# Nanobody variants against a halobacterial output domain

The starting design is a 118-residue nanobody that lies across helices and strands of a Halobacterial output domain-containing protein, using its framework as well as its CDR loops. All structures and binding outcomes here are computed, with no experiment behind them.

Target sequence: MPSPDDSHGPDNERYVSTFDPDAGERASVAVVTAVEAVSQTDSLELPPLHDVVDPDALDSLVEHARRSGEAGQHELWFTYAGFEVGVRSDGRVLIGESTVANPNPE

Starting design: EVQLVESGGGLVQPGRSLTLSCAASGFTFSEGLMGWYRQAPGKQRELVAAIFDDVPVYADSVKGRFTISRDNAKNSIYLQMNSLRPEDTALYYCAAPGTIRGEFYLYWGQGTQVTVSS

Here is the predicted structure of the unmutated complex.
Amino acid sequence: MPSPDDSHGPDNERYVSTFDPDAGERASVAVVTAVEAVSQTDSLELPPLHDVVDPDALDSLVEHARRSGEAGQHELWFTYAGFEVGVRSDGRVLIGESTVANPNPE
Amino acid sequence: EVQLVESGGGLVQPGRSLTLSCAASGFTFSEGLMGWYRQAPGKQRELVAAIFDDVPVYADSVKGRFTISRDNAKNSIYLQMNSLRPEDTALYYCAAPGTIRGEFYLYWGQGTQVTVSS
Repeated sequence: MPSPDDSHGPDNERYVSTFDPDAGERASVAVVTAVEAVSQTDSLELPPLHDVVDPDALDSLVEHARRSGEAGQHELWFTYAGFEVGVRSDGRVLIGESTVANPNPE
Repeated sequence: EVQLVESGGGLVQPGRSLTLSCAASGFTFSEGLMGWYRQAPGKQRELVAAIFDDVPVYADSVKGRFTISRDNAKNSIYLQMNSLRPEDTALYYCAAPGTIRGEFYLYWGQGTQVTVSS
């Protein structure tokens, strides 16, 4: 069953959710919502996002990146509430490892 | 070879300053989110600062002390670290997007060690 899977499960290595910046949905809110879903912890019990990143600065940076380029996807990773969180300019929130290949080590 | 090369780390006393540099080799930075991250022993990697164009974001623990900047002519990004504290001790990585054969990737460096100790 190839159903969309926007929540975690035993076989998923990464959680993905979406928000619509064109509809005015904020990246900062989407991050907290995604972590709430993955952790099954009420948002009031999560640490404030502001402790790790300024939410307004995050929203502005994502919106600017969204408007400036469509060739490739811009992403920002940070740790929040013990999770590795990625925010993409295309309106996705990722919880898990980065999609970076490691071409540098040589 | 395609790589990001961090430099500028070292051992310094609390209250001192360091400037980290990150330069791309074998590719050109694309317009995109660039940033500095750090990982201390036994801790998860955390964001220190990121920038798109001239819009920066900082971790709360470094706000007011660290400044991220970039120099497109030198294909480089920088992190000015002032008023260093022992808790800033970590391996510092840069991340930057680049293009190979028309495809964008987010590249990570190998890291440069910053140790703040008396």

Numbering runs sequentially along each chain rather than by an antibody scheme. Binder CDR2 meets the target helix around L61 and H64, while framework residues Y37, R45 and L47 lie along target strand residues L76 to T79. CDR1 sits by target H74, and CDR3 reaches the target's C-terminal tail.

## CDR3 and the helix-facing CDR2

The first candidate changes binder L106, which rests against target E75 and V100, to isoleucine. Engineered into the starting design, L106I is predicted to preserve binding. The isoleucine only grazes target E75, W77, V100 and A101, suggesting that close packing here matters little. The starting design remains the parent, the best design so far.

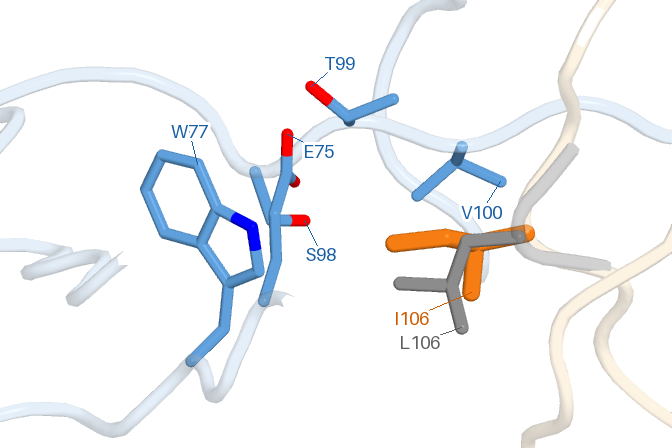
L106I beside target E75, W77, S98, T99 and V100, with the old side chain gray, the new one orange and target residues blue. Dashes in these pictures mark polar contacts in a single prediction; the discussion ignores those that don't recur across predictions.

F52L replaces a CDR2 ring that contacts target L61, H64, A65, S68 and H74. Carrying it, the binder is predicted to bind far better than the parent. The leucine keeps target H64, A65 and H74, while binder D60 gains contact with target H50 and binder Y105 with target A101. A smaller hydrophobic side chain may let the surrounding surfaces settle together. F52L is carried forward.

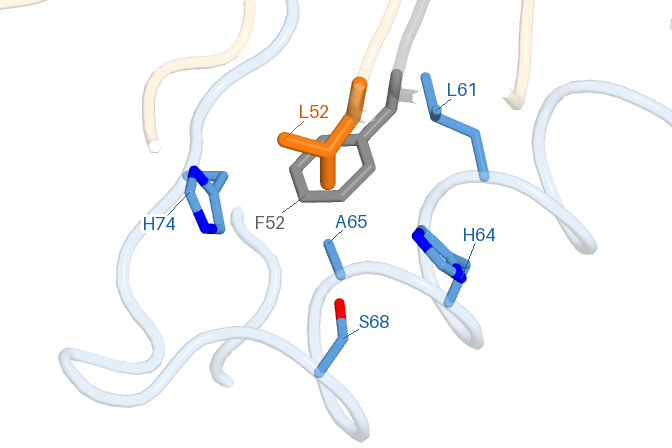
F52L with target L61, H64, A65, S68 and H74.

Y58A removes a CDR2 ring that brushes target V53 and D54. The variant is modelled to be as good a binder as the parent and is not kept. The pose shifts and the alanine forms a backbone hydrogen bond with target D54, but binder Y105 and W108 lose target T99 and V100, respectively. The gain and losses may cancel.

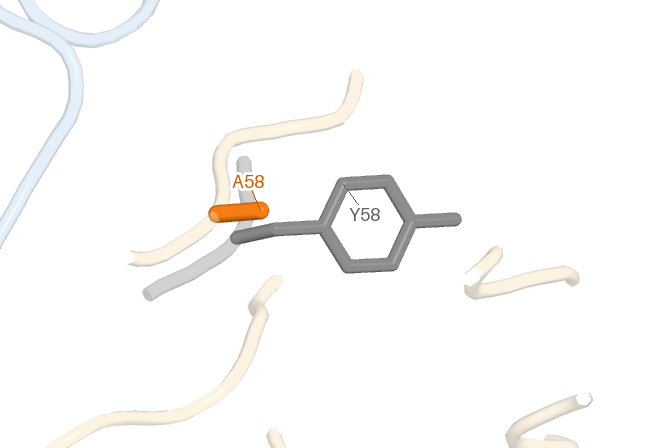
The Y58A change in the binder.

## CDR1 and CDR3 along the target strand

The next candidate combines E31D and L106F. In the parent, binder E31 lightly touches target H74, and binder L106 makes backbone hydrogen bonds with target T99 and A101. Together the changes loosen predicted binding and are dropped. The phenylalanine lies against target E75, L76 and W77, binder Y105 loses target A101, and the aspartate sits near target E70. Repulsion between these acids is plausible, though neither change is isolated.

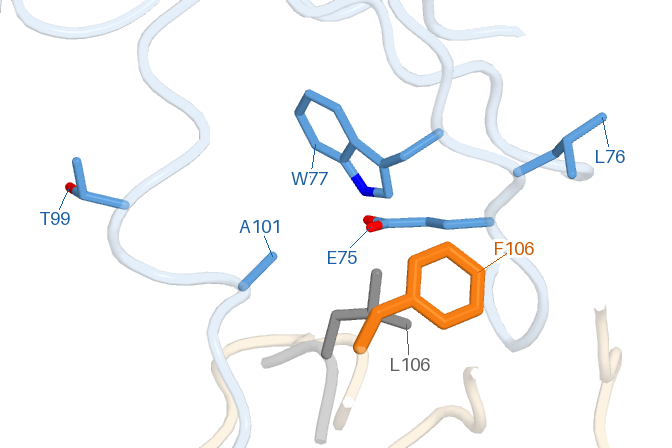
L106F with target E75, L76, W77, T99 and A101.

L106V shortens the same leucine, whose backbone pairs with target T99 and A101. With valine, the binder is expected to bind like the parent, which stays in place. The backbone bond to target A101 persists, although binder D60 loses target H50. A contact made through the backbone probably depends little on the side chain.

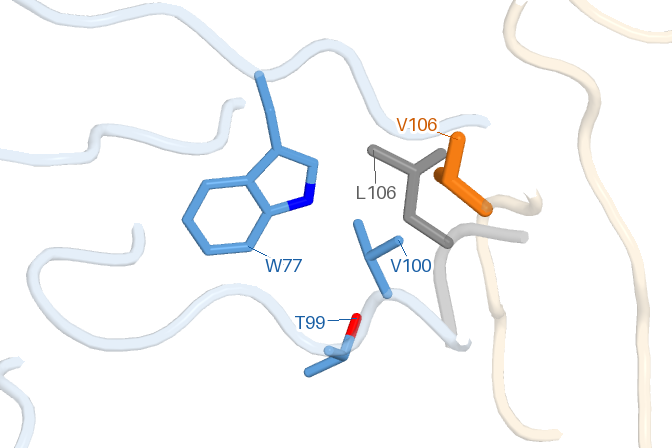
L106V with target W77, T99 and V100.

G32F and P97T change a CDR1 glycine that skims target H74 and a CDR3 proline with no stable target contact. This variant is a better predicted binder than the parent, and both changes are kept. The phenylalanine finds no lasting partner, and the threonine only brushes target E75. The pose shifts, however, bringing binder F104 onto target Q73 and R88, while binder L33 leaves target L61 and binder Y105 leaves target T99 and A101. The benefit may come from reshaped loops and cannot be assigned to either change alone.

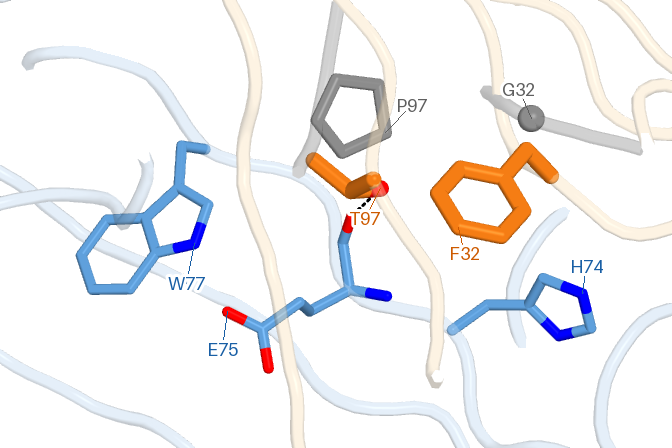
G32F and P97T with target H74, E75 and W77.

Binder T99 in CDR3 makes only glancing contact with target loop residues G72 and Q73. Introduced into the parent, T99E tightens predicted binding. The pose shifts again, and the glutamate hydrogen-bonds to the backbone of target Q73, probably because its longer side chain can span the gap. T99E is carried forward.

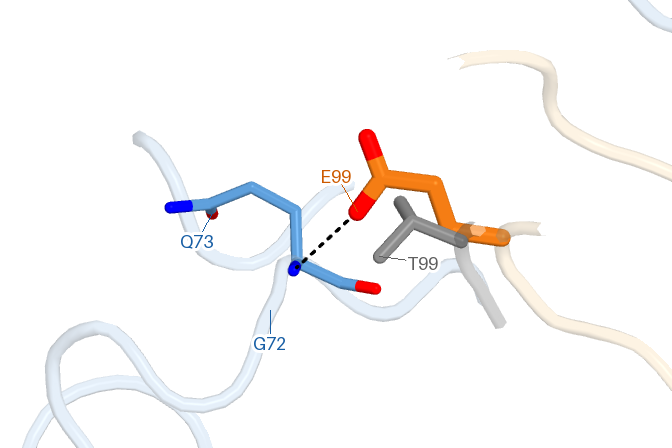
T99E with target G72 and Q73.

L33W enlarges a CDR1 residue seated against target L76. Carrying tryptophan, the binder is predicted to bind far worse than the parent, so leucine stays. The indole touches target L61, H74, E75 and L76, but binder L52 loses target H74. Despite its wider contacts, the ring likely crowds the space between helix and strand.

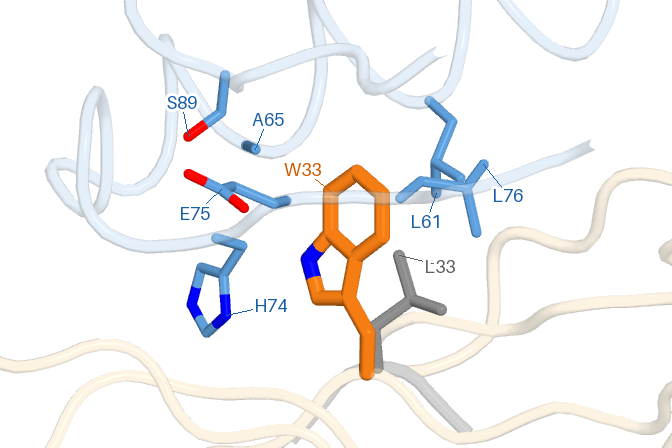
L33W with target L61, A65, H74, E75, L76 and S89.

L106F is next made alone, in a parent whose leucine now rests on target W77. The variant is computed to bind as well as the parent and is not adopted. Its ring keeps target W77 and adds target V100. This tolerance points toward E31D as the liability in the earlier pair, although the parent has since changed.

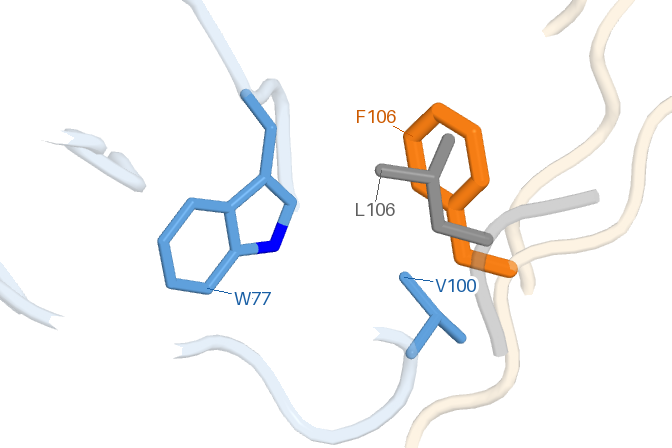
L106F with target W77 and V100.

T97G removes the CDR3 side chain that grazes target E75. The change preserves predicted binding, and the parent stands. Glycine makes no steady contact. Binder E99 settles against target G72 and Q73 as binder F104 leaves target Q73 and R88, perhaps an even trade. The threonine side chain thus appears dispensable.

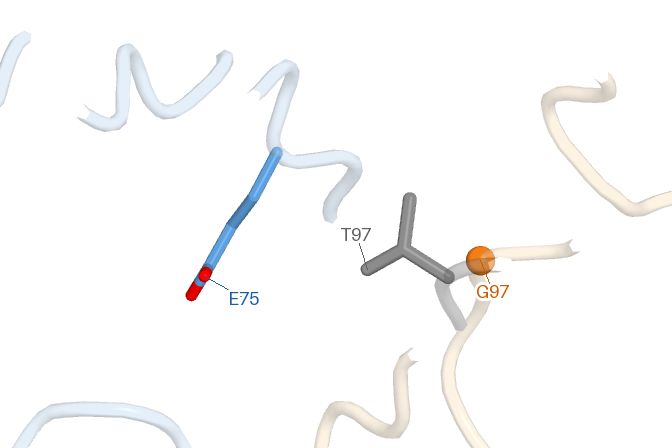
T97G with target E75.

## CDR2 at the helix and CDR3 near the tail

D53H and P56F both alter CDR2, where the aspartate packs against and hydrogen-bonds to target H64 and the proline skims target A57. With both, the binder is predicted to bind worse than the parent, and neither is kept. Histidine retains the hydrogen bond without the packing, and phenylalanine still only skims target A57. Binder E31 and L33 gain contacts with target H74, as does binder E99 with target Q73. A poorer fit at target H64 or the loss of proline's rigidity could outweigh those gains.

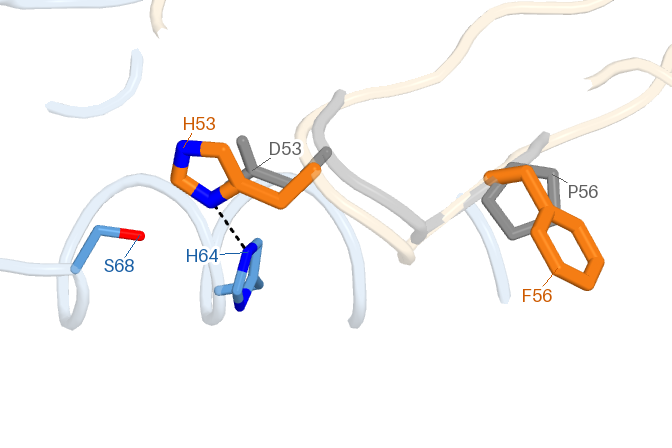
D53H and P56F with target H64 and S68.

P56Y replaces the same proline near target A57, together with Y107I at a CDR3 tyrosine that brushes target N102 and P103. This variant is a far worse predicted binder than the parent and is dropped. The new tyrosine hardly reaches target A57, and the isoleucine has no stable contact. Binder E31 and L33 again gain target H74, and binder E99 gains target G72. The contacts do not explain so large a loss, though both candidates that replace the proline fare poorly.

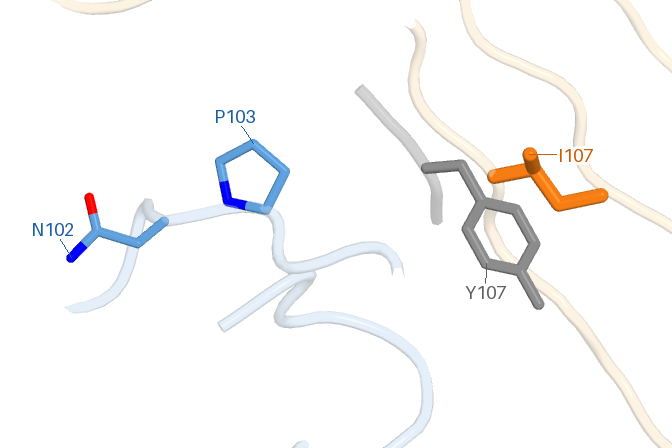
Y107I with target N102 and P103.

## Around target H74

F104H changes the CDR3 ring that lies on target Q73, H74, E75 and R88. Built into the parent, it is predicted to preserve binding and is not carried forward. Histidine gives up target H74, keeps the other contacts and hydrogen-bonds to target E75 and R88. Polar bonds seem to compensate for reduced hydrophobic packing.

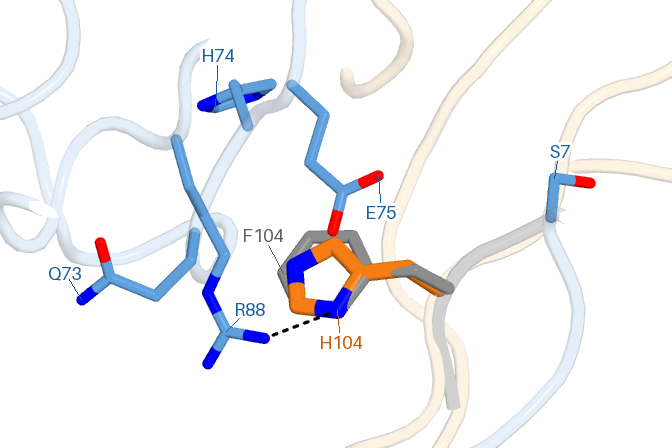
F104H, with the old binder laid onto the new pose, beside target S7, Q73, H74, E75 and R88.

E31L removes the charge from the CDR1 residue that lightly touches target H74. Carrying leucine, the binder is expected to bind like the parent, which is retained. The new residue hydrogen-bonds to target H74 through the backbone, suggesting that the acid is not needed.

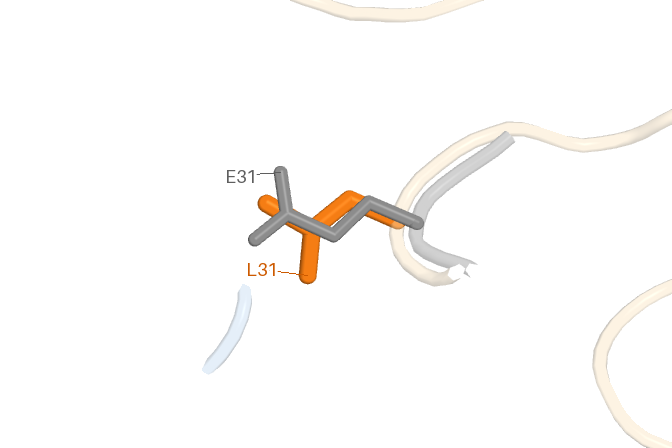
The E31L change in the binder.

## The helix face and the strand edge

V57Y enlarges a CDR2 valine nestled against target A57 and L61. The variant is modelled as a worse binder than the parent, so valine stays. Tyrosine contacts target V53, A57 and L58 and hydrogen-bonds to the backbone of target D54, which binder D60 also now touches. However, binder D53 loses its packing on target H64, and binder Y58 loses its backbone bond with target D54. The ring probably displaces its neighbours from the helix.

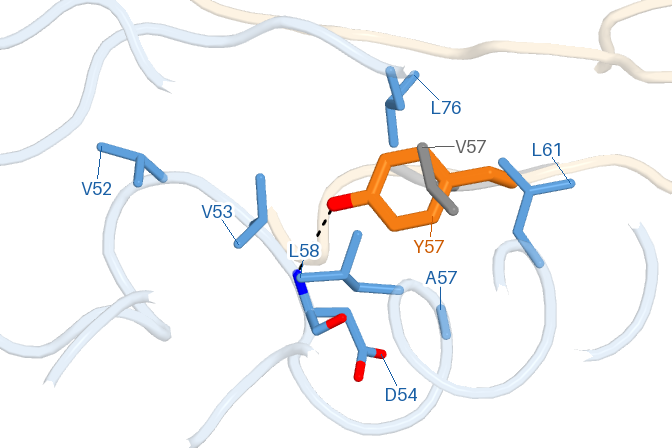
V57Y with target V52, V53, D54, A57, L58, L61 and L76.

E31D and T97I change binder residues that graze target H74 and E75, respectively. Together they greatly loosen predicted binding and are discarded. The complex cannot be modelled reliably, so no contacts explain the result. Both candidates containing E31D do poorly, but it is never tested alone.

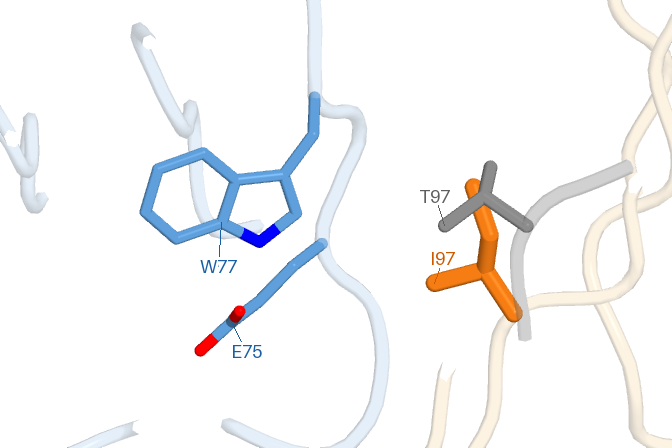
T97I with target E75 and W77.

## The complete interface

The best design carries G32F, F52L, P97T and T99E. It is predicted to bind far better than the starting design, with moderate confidence in the modelled interface.

Final design: EVQLVESGGGLVQPGRSLTLSCAASGFTFSEFLMGWYRQAPGKQRELVAAILDDVPVYADSVKGRFTISRDNAKNSIYLQMNSLRPEDTALYYCAATGEIRGEFYLYWGQGTQVTVSS

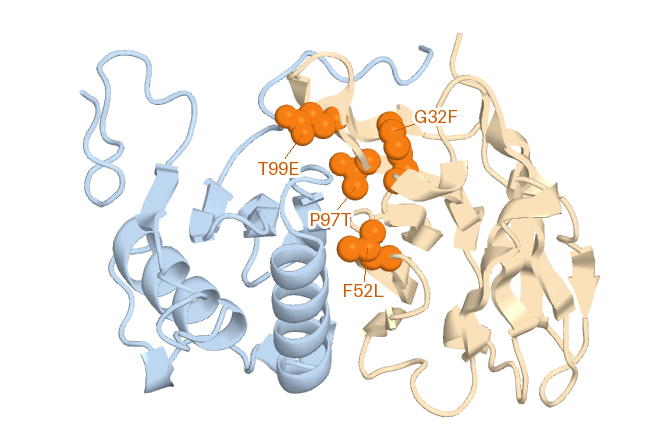
The final complex, with the target pale blue, the binder pale orange and side chains that differ from the start as orange spheres.

The predictions favor a binder that holds the target's strand and helix together. Framework Y37 and R45 hydrogen-bond to target W77 and T79, binder L47 covers target L76 and F78, and binder K63 forms a salt bridge with target D54, although none of these positions is varied. At and beside the helix, the preference is for modest aliphatic side chains: leucine at binder positions 33 and 52 and valine at 57. Binder D53 supplies a polar partner for target H64. In CDR3, the models favor a glutamate at 99 that reaches the backbone of target Q73, and accept phenylalanine or histidine at 104 and several hydrophobic residues at 106. Binder F32 and T97 help as a pair, apparently indirectly, and glycine also serves at 97.

The predictions most clearly disfavor the aromatic rings tried at binder positions 33, 52 and 57, even though they touch more of the target. Aspartate at 31 and aromatic replacements for binder P56 also look best avoided, with less certainty because they appear only in paired changes.